Fitting a nanobody to a PemK/MazF family toxin

A phenylalanine sits on a strand of this target, offering a binder an aromatic ring amid charged neighbours. The target is a PemK/MazF family toxin from a type II toxin-antitoxin system of Pseudomonadota.

Target sequence: MIHQWWGEPTAGDIVWCHFPDNIHPRPKPRPALILAVFDDDAPQFTVRVAYGTSQRTTALHRGEFSILRERNAAAYAAAGLSYDTKFDLKQTLDLPYSTQWFSVPPAAPHGQCPKLGVLHPSLVRAVQAAHLAAGE

Starting nanobody: QVQLQESGGGLVQAGGSLRLSCAASGSSVSTSDMTWYRQAPGKQREWVATMRYDGSKKYASSVEGRFTLSRDNAKNTVYLQMNSLKPEDTAVYYCNLIIPLSSYWGQGTQVTVSS

Modelled complex:
Amino acid sequence: MIHQWWGEPTAGDIVWCHFPDNIHPRPKPRPALILAVFDDDAPQFTVRVAYGTSQRTTALHRGEFSILRERNAAAYAAAGLSYDTKFDLKQTLDLPYSTQWFSVPPAAPHGQCPKLGVLHPSLVRAVQAAHLAAGE
Amino acid sequence: QVQLQESGGGLVQAGGSLRLSCAASGSSVSTSDMTWYRQAPGKQREWVATMRYDGSKKYASSVEGRFTLSRDNAKNTVYLQMNSLKPEDTAVYYCNLIIPLSSYWGQGTQVTVSS
Repeated sequence: MIHQWWGEPTAGDIVWCHFPDNIHPRPKPRPALILAVFDDDAPQFTVRVAYGTSQRTTALHRGEFSILRERNAAAYAAAGLSYDTKFDLKQTLDLPYSTQWFSVPPAAPHGQCPKLGVLHPSLVRAVQAAHLAAGE
Repeated sequence: QVQLQESGGGLVQAGGSLRLSCAASGSSVSTSDMTWYRQAPGKQREWVATMRYDGSKKYASSVEGRFTLSRDNAKNTVYLQMNSLKPEDTAVYYCNLIIPLSSYWGQGTQVTVSS
């Protein structure tokens, strides 16, 4: 199978990601947060992404942060989420930014690209704190 | 509050060597991704080399075999050893430190390779 490469993303993008795990090497997609973009093979970009889940979003462990609609409606809307979501900075991967790992989300809110939304600027410090905590 | 300072640039004859340094403060080089870029007058900025925080290294094809990345965690500094320099390596060299959601740039250091 030949995979197509997506156009250059931005750190802070929330993207529709087939985040691999031990059971499913290419599972159904979920929200993931782009932490960094590497252009070492541009225009074939590699992205570091953090795992997102709608499970147990108020029970945060070390290295996690959440986007909850009731607590921060602006951040929830900006992220393009359909459910309260937490992200885990202990679960990151560097993945090729291609159709192998990233799909266009339902309704294609940003056109033919994997973008679901963006991290609201108010949460940048929370992500960086989660990153530091994940390394402890 | 993260600050980067490049040094080690200068004028060198073709075939010579230089070692560039990128000293960081406000963030640790051991937990960051560090990238070197260069820009010649009238050209777009070009990726040169990346050291990811796990120590893995990648080089642009134009410099592979001639340039070597290293770091000294105690001095919080990343180095770019540039050997077998060519006139086409002439550029301002910039280091870039990457942490989640943020990147920081140094002021650049001029490298000039004469024929």

All structures and outcomes here were computed rather than measured, with each effect found by comparing how a structure predictor rated the interfaces. Numbering is sequential along each chain, not by antibody convention.

That phenylalanine, Phe38, initially met all three binding loops of the nanobody, through Asp33 in CDR1, Arg52 in CDR2 and Ile98 in CDR3. Each round changed only the nanobody, starting from the best design so far, the incumbent.

Round one put serine in place of Asp33, valine in place of Ile98 and phenylalanine in place of CDR3's Pro100, and ranked far worse. Asp33 had formed a salt bridge with target Arg48, and Pro100 had rested against target Leu35 and His131. The variant could not be placed reliably, leaving the cause open.

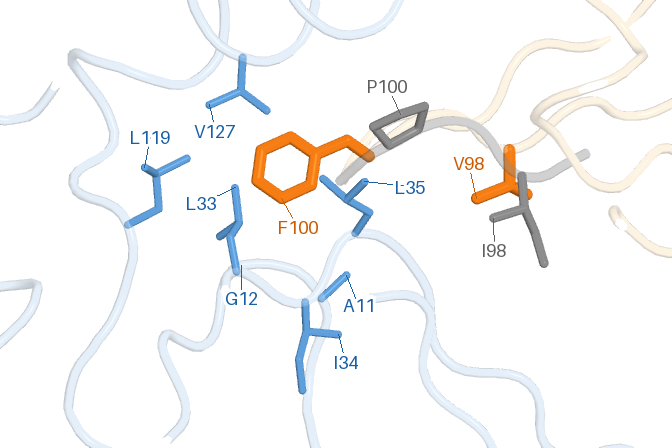
Phenylalanine in place of Pro100 and valine in place of Ile98, with old side chains gray, new ones orange and target residues, including Leu35 and Val127, blue. Dashes in these pictures mark polar contacts in a single prediction; only those that persist from model to model count as bonds in the text.

Tryptophan in place of Asp33, in round two, came out far behind in the prediction. The ring lay against target Phe38 and Arg48 but could not replace the salt bridge, and binder Arg52 lost touch with target Phe38 and Asp94. Lost charge and added bulk probably both mattered.

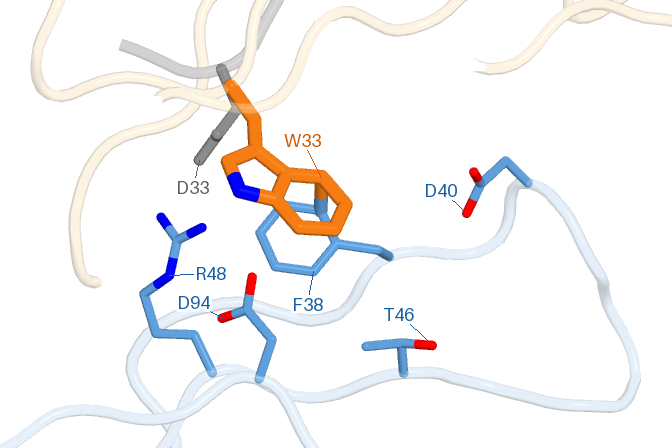
Tryptophan in place of Asp33, near target Phe38, Arg48 and Asp94.

Round three tried valine in place of Leu101 in CDR3, which ranked better and became the incumbent. Valine kept the backbone hydrogen bond to target Leu35 and the packing against Leu119, Val124 and Val127, while also nestling against target Gly12, Leu33 and Leu35. Binder Ile99 reached target Gln128, though Ile98 left Phe38. The shorter side chain may have seated the loop more snugly in this hydrophobic patch.

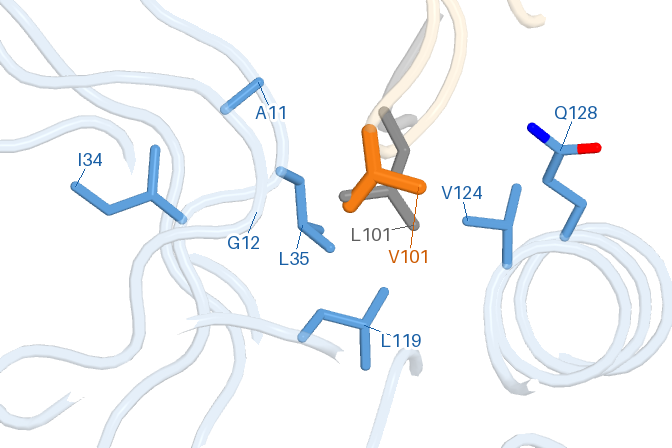
Valine in place of Leu101, among target Gly12, Leu35, Leu119 and Val124.

In round four, lysine in place of Arg52 and valine in place of Ile99 were predicted to improve binding, and both were kept. Lysine held on to target Phe38 and Asp94, giving up a salt bridge to Asp40 but no longer crowding the target's positive Arg48. Val99 only grazed the toxin, binder Ile98 regained Phe38, and Val101 lost target Leu33 and Val127. Reduced repulsion is a plausible explanation, though neither change was tested alone.

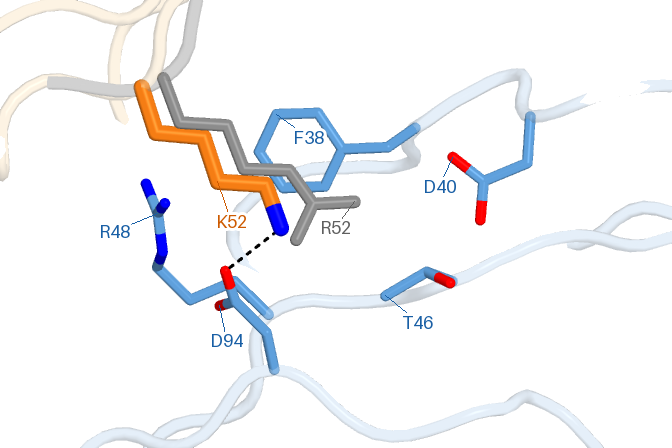
Lysine in place of Arg52, near target Phe38, Asp40, Arg48 and Asp94.

Round five, with leucine in place of CDR2's Thr50 and tyrosine in place of Pro100, ranked worse. Leucine touched target Phe38, as threonine had. Tyrosine reached target Leu89 and hydrogen-bonded to Arg48, but lost proline's backbone hydrogen bond to target Gln128. Extra contacts may not have made up for an altered loop backbone.

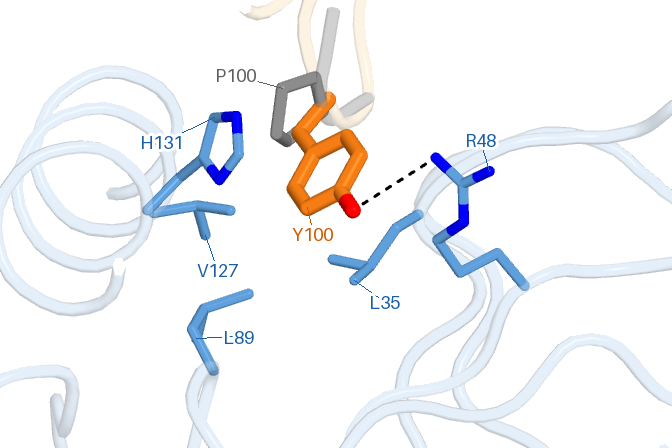
Tyrosine in place of Pro100, near target Leu35, Arg48, Leu89 and His131.

Round six combined arginine in place of Lys52, histidine in place of Pro100 and leucine in place of Val101, and was predicted to impair binding greatly. Arginine again approached the like-charged target Arg48, while CDR3 lost its backbone hydrogen bonds to target Leu35 and Gln128. Binder Thr31 and Tyr53 also parted from target His131, so the damage appeared widespread.

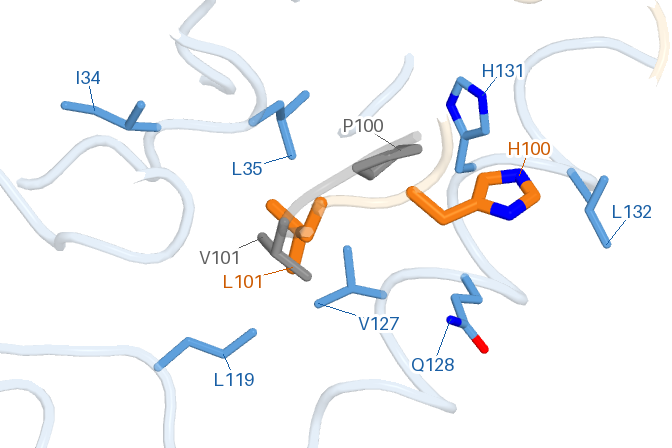
Leucine in place of Val101 and histidine in place of Pro100, near target Leu35, Gln128 and His131.

Proline in place of CDR2's Tyr53 came out behind in the prediction for round seven. Tyrosine had spanned target Arg48 and His131, whereas proline found no lasting contact. Binder Thr31 lost its hydrogen bond to His131 and Lys52 slipped off Phe38, suggesting that the tyrosine also supported its neighbours.

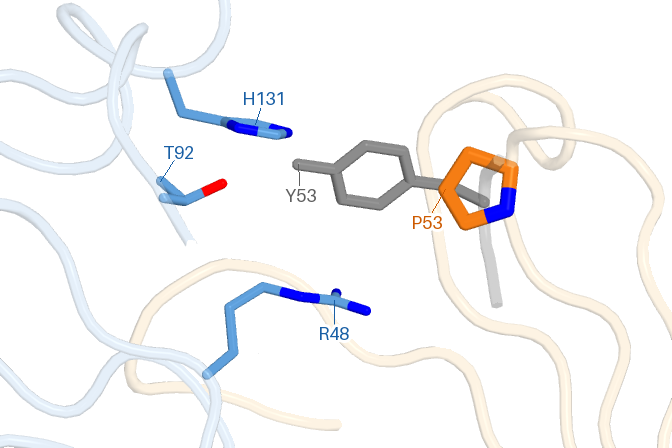
Proline in place of Tyr53, near target Arg48, Thr92 and His131.

Round eight brought aspartate in place of Tyr53 and tyrosine in place of Lys58, both in CDR2, and ranked far worse. Aspartate formed a salt bridge with target Arg48 but lacked the ring's packing, and position 58 lost its salt bridge to target Asp40. The new charge pair apparently could not cover those losses.

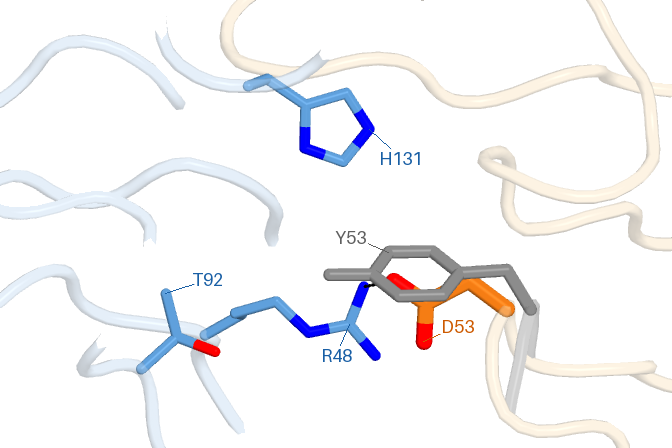
Aspartate in place of Tyr53, near target Arg48 and His131.

In round nine, valine in place of Met34, asparagine in place of Lys58 and arginine in place of Ser102 came out ahead in the prediction, giving a new incumbent. Position 34 in CDR1 had no stable target contact before or after, and Asn58 gave up the salt bridge to target Asp40. In CDR3, position 102 traded a hydrogen bond with target Gln128 for packing against Val124. These contacts do not clearly explain the gain.

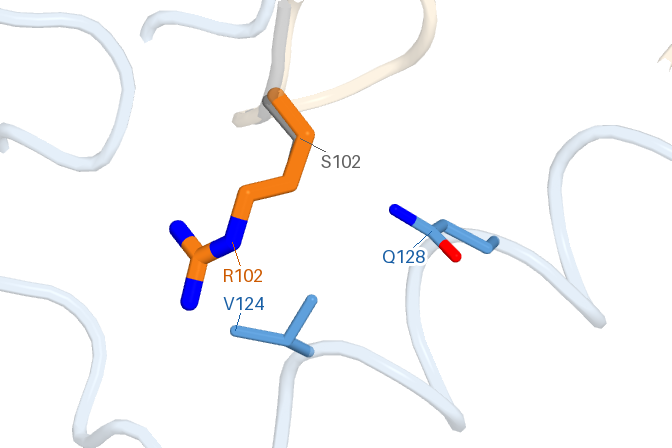
Arginine in place of Ser102, near target Val124 and Gln128.

Round ten tested arginine in place of Lys52, serine in place of Asp54 and alanine in place of Arg102, and ranked worse. Arginine kept the salt bridge to target Asp94 but once more sat near Arg48, while alanine lost target Val124. Neither residue at CDR2 position 54 engaged the toxin. Repulsion, lost packing or both may have contributed.

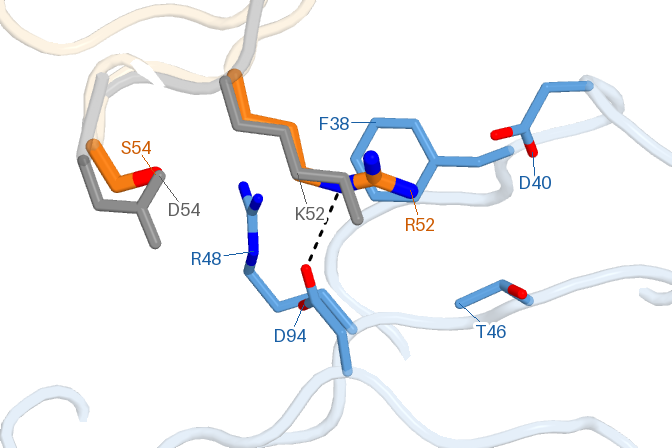
Arginine in place of Lys52 and serine in place of Asp54, with target Phe38, Arg48 and Asp94.

Leucine in place of Tyr53, in round eleven, was predicted to impair binding. It still touched target Arg48 but missed His131, and binder Lys52 now lay near Arg48's positive charge. Hydrophobicity alone seemed a poor substitute for tyrosine's reach.

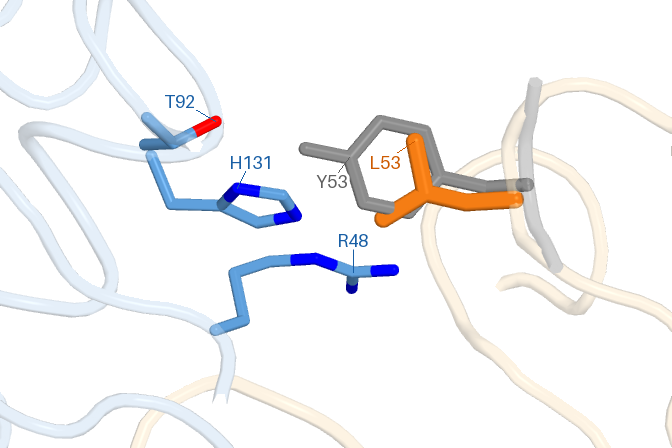
Leucine in place of Tyr53, near target Arg48 and His131.

Round twelve put tyrosine in place of Lys52, glutamate in place of Tyr53 and isoleucine in place of Val101, and came out behind in the prediction. Isoleucine added contacts with target Leu33 and Val127. However, Tyr52 could not form the salt bridge to target Asp94, and Glu53 merely brushed His131, so the CDR2 losses may have dominated.

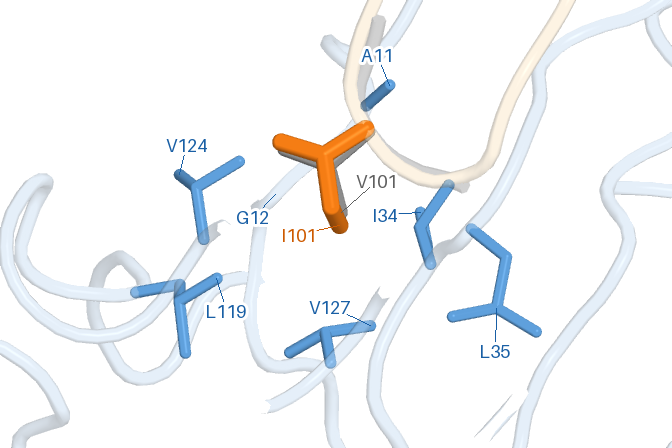
Isoleucine in place of Val101, among target Leu35, Leu119, Val124 and Val127.

With aspartate in place of Pro100, round thirteen ranked far worse. No dependable binding arrangement emerged. Proline had fitted against target Leu35 and His131, and its ring restricts the backbone, so a flexible, charged replacement plausibly cost both fit and loop shape.

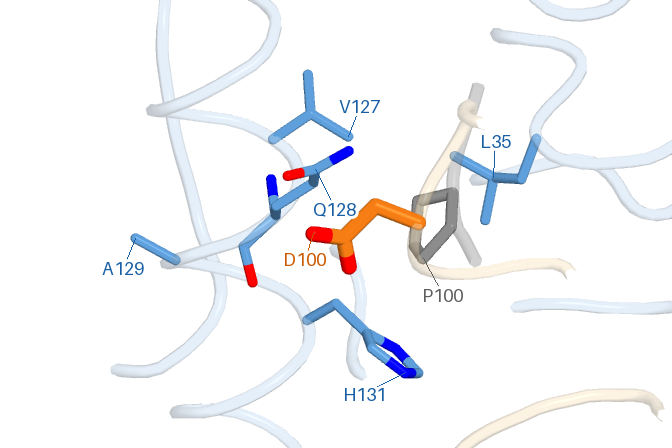
Aspartate in place of Pro100, overlaid on the earlier design's pose near target Leu35, Gln128 and His131.

In round fourteen, serine in place of CDR1's Thr31 and aspartate in place of Lys52 were predicted to impair binding severely. Thr31 had touched target Leu132 and made a backbone hydrogen bond to His131, while Lys52 had paired with target Asp94. An acid facing Asp94 would be expected to repel it, but the modelled complex was too uncertain to confirm this.

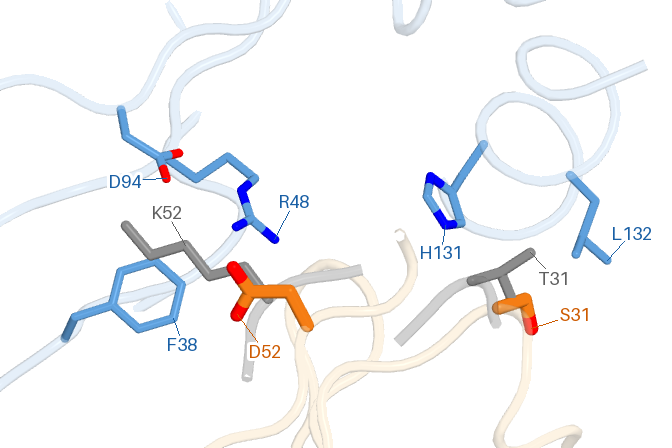
Aspartate in place of Lys52 and serine in place of Thr31, with target Asp94, His131 and Leu132.

Threonine in place of Val99 ranked worse in round fifteen. Valine had only skimmed target Leu35 and Gln128, whereas threonine hydrogen-bonded to Gln128. The contacts leave this result unexplained, although a new hydrogen bond need not repay the cost of shedding water.

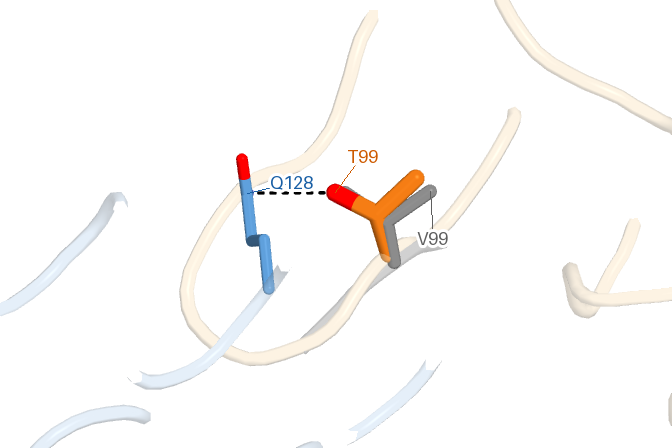
Threonine in place of Val99, beside target Gln128.

Round sixteen tried histidine in place of Pro100 by itself, and it came out far behind in the prediction. Where proline had engaged target Leu35, Gln128 and His131, histidine yielded no trustworthy complex. That suggested a need for proline's shape, beyond simply avoiding a negative charge.

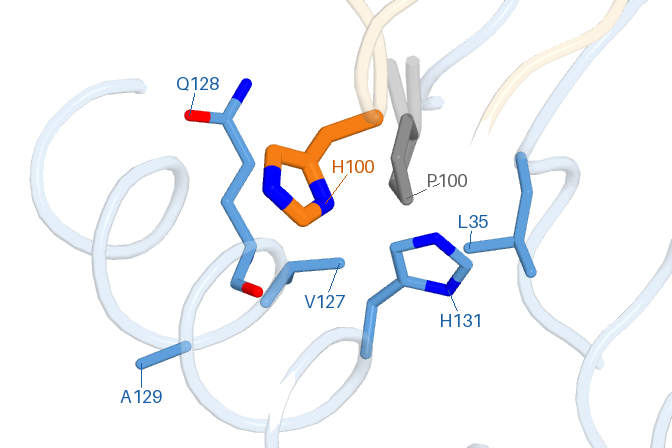
Histidine in place of Pro100, overlaid on the earlier design's pose near target Leu35, Gln128 and His131.

In round seventeen, tyrosine in place of Val101 and valine in place of Arg102 ranked far worse. Tyrosine still met the hydrophobic patch but lost the backbone hydrogen bond to target Leu35, perhaps because its bulk displaced the loop. Position 102 also let go of target Val124, and binder Thr31 of target Leu132.

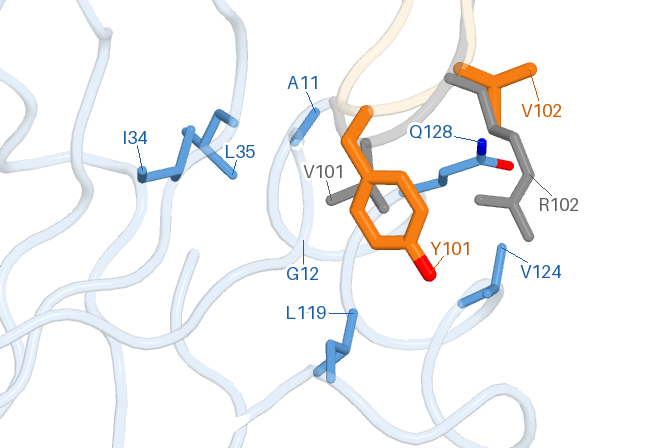
Tyrosine in place of Val101 and valine in place of Arg102, near target Leu35, Val124 and Gln128.

The incumbent from round nine was therefore the best design, and it ranked far better than the start. Its new residues were Val34, Lys52, Asn58, Val99, Val101 and Arg102.

Final nanobody: QVQLQESGGGLVQAGGSLRLSCAASGSSVSTSDVTWYRQAPGKQREWVATMKYDGSKNYASSVEGRFTLSRDNAKNTVYLQMNSLKPEDTAVYYCNLIVPVRSYWGQGTQVTVSS

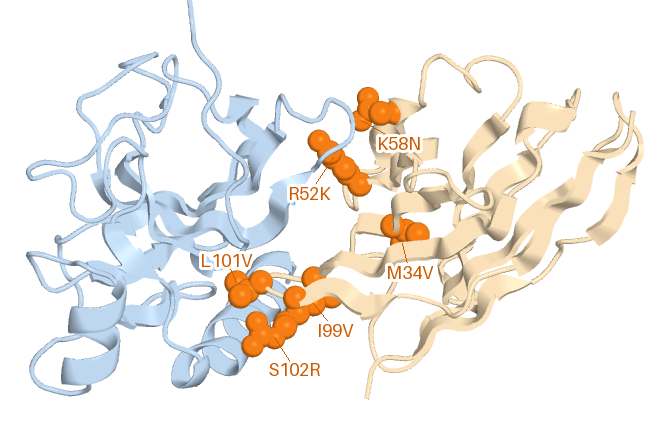
The final complex, with the target pale blue, the binder pale orange and side chains that differ from the start as orange spheres.

The predictions favored a CDR3 with proline at 100 and a compact hydrophobic valine at 101, their backbones hydrogen-bonded to target Gln128 and Leu35. Valine did better than threonine at 99, and arginine at 102 lay against target Val124, though its own contribution was never isolated. Around target Phe38, they favored complementary charges, with binder Asp33 facing Arg48 and binder Lys52 facing Asp94, plus a tyrosine at 53 to span target Arg48 and His131. Binder Thr31 and Ile98 completed the interface, along with framework Tyr37 and Trp47 against target Asp39 and Asp40.

The clearest things to avoid, by these predictions, were replacing Pro100 or Tyr53 and trading Asp33 for a bulky ring. Larger side chains at 101 and arginine, aspartate or tyrosine at 52 also appeared unfavorable, although most of that evidence came from combined changes.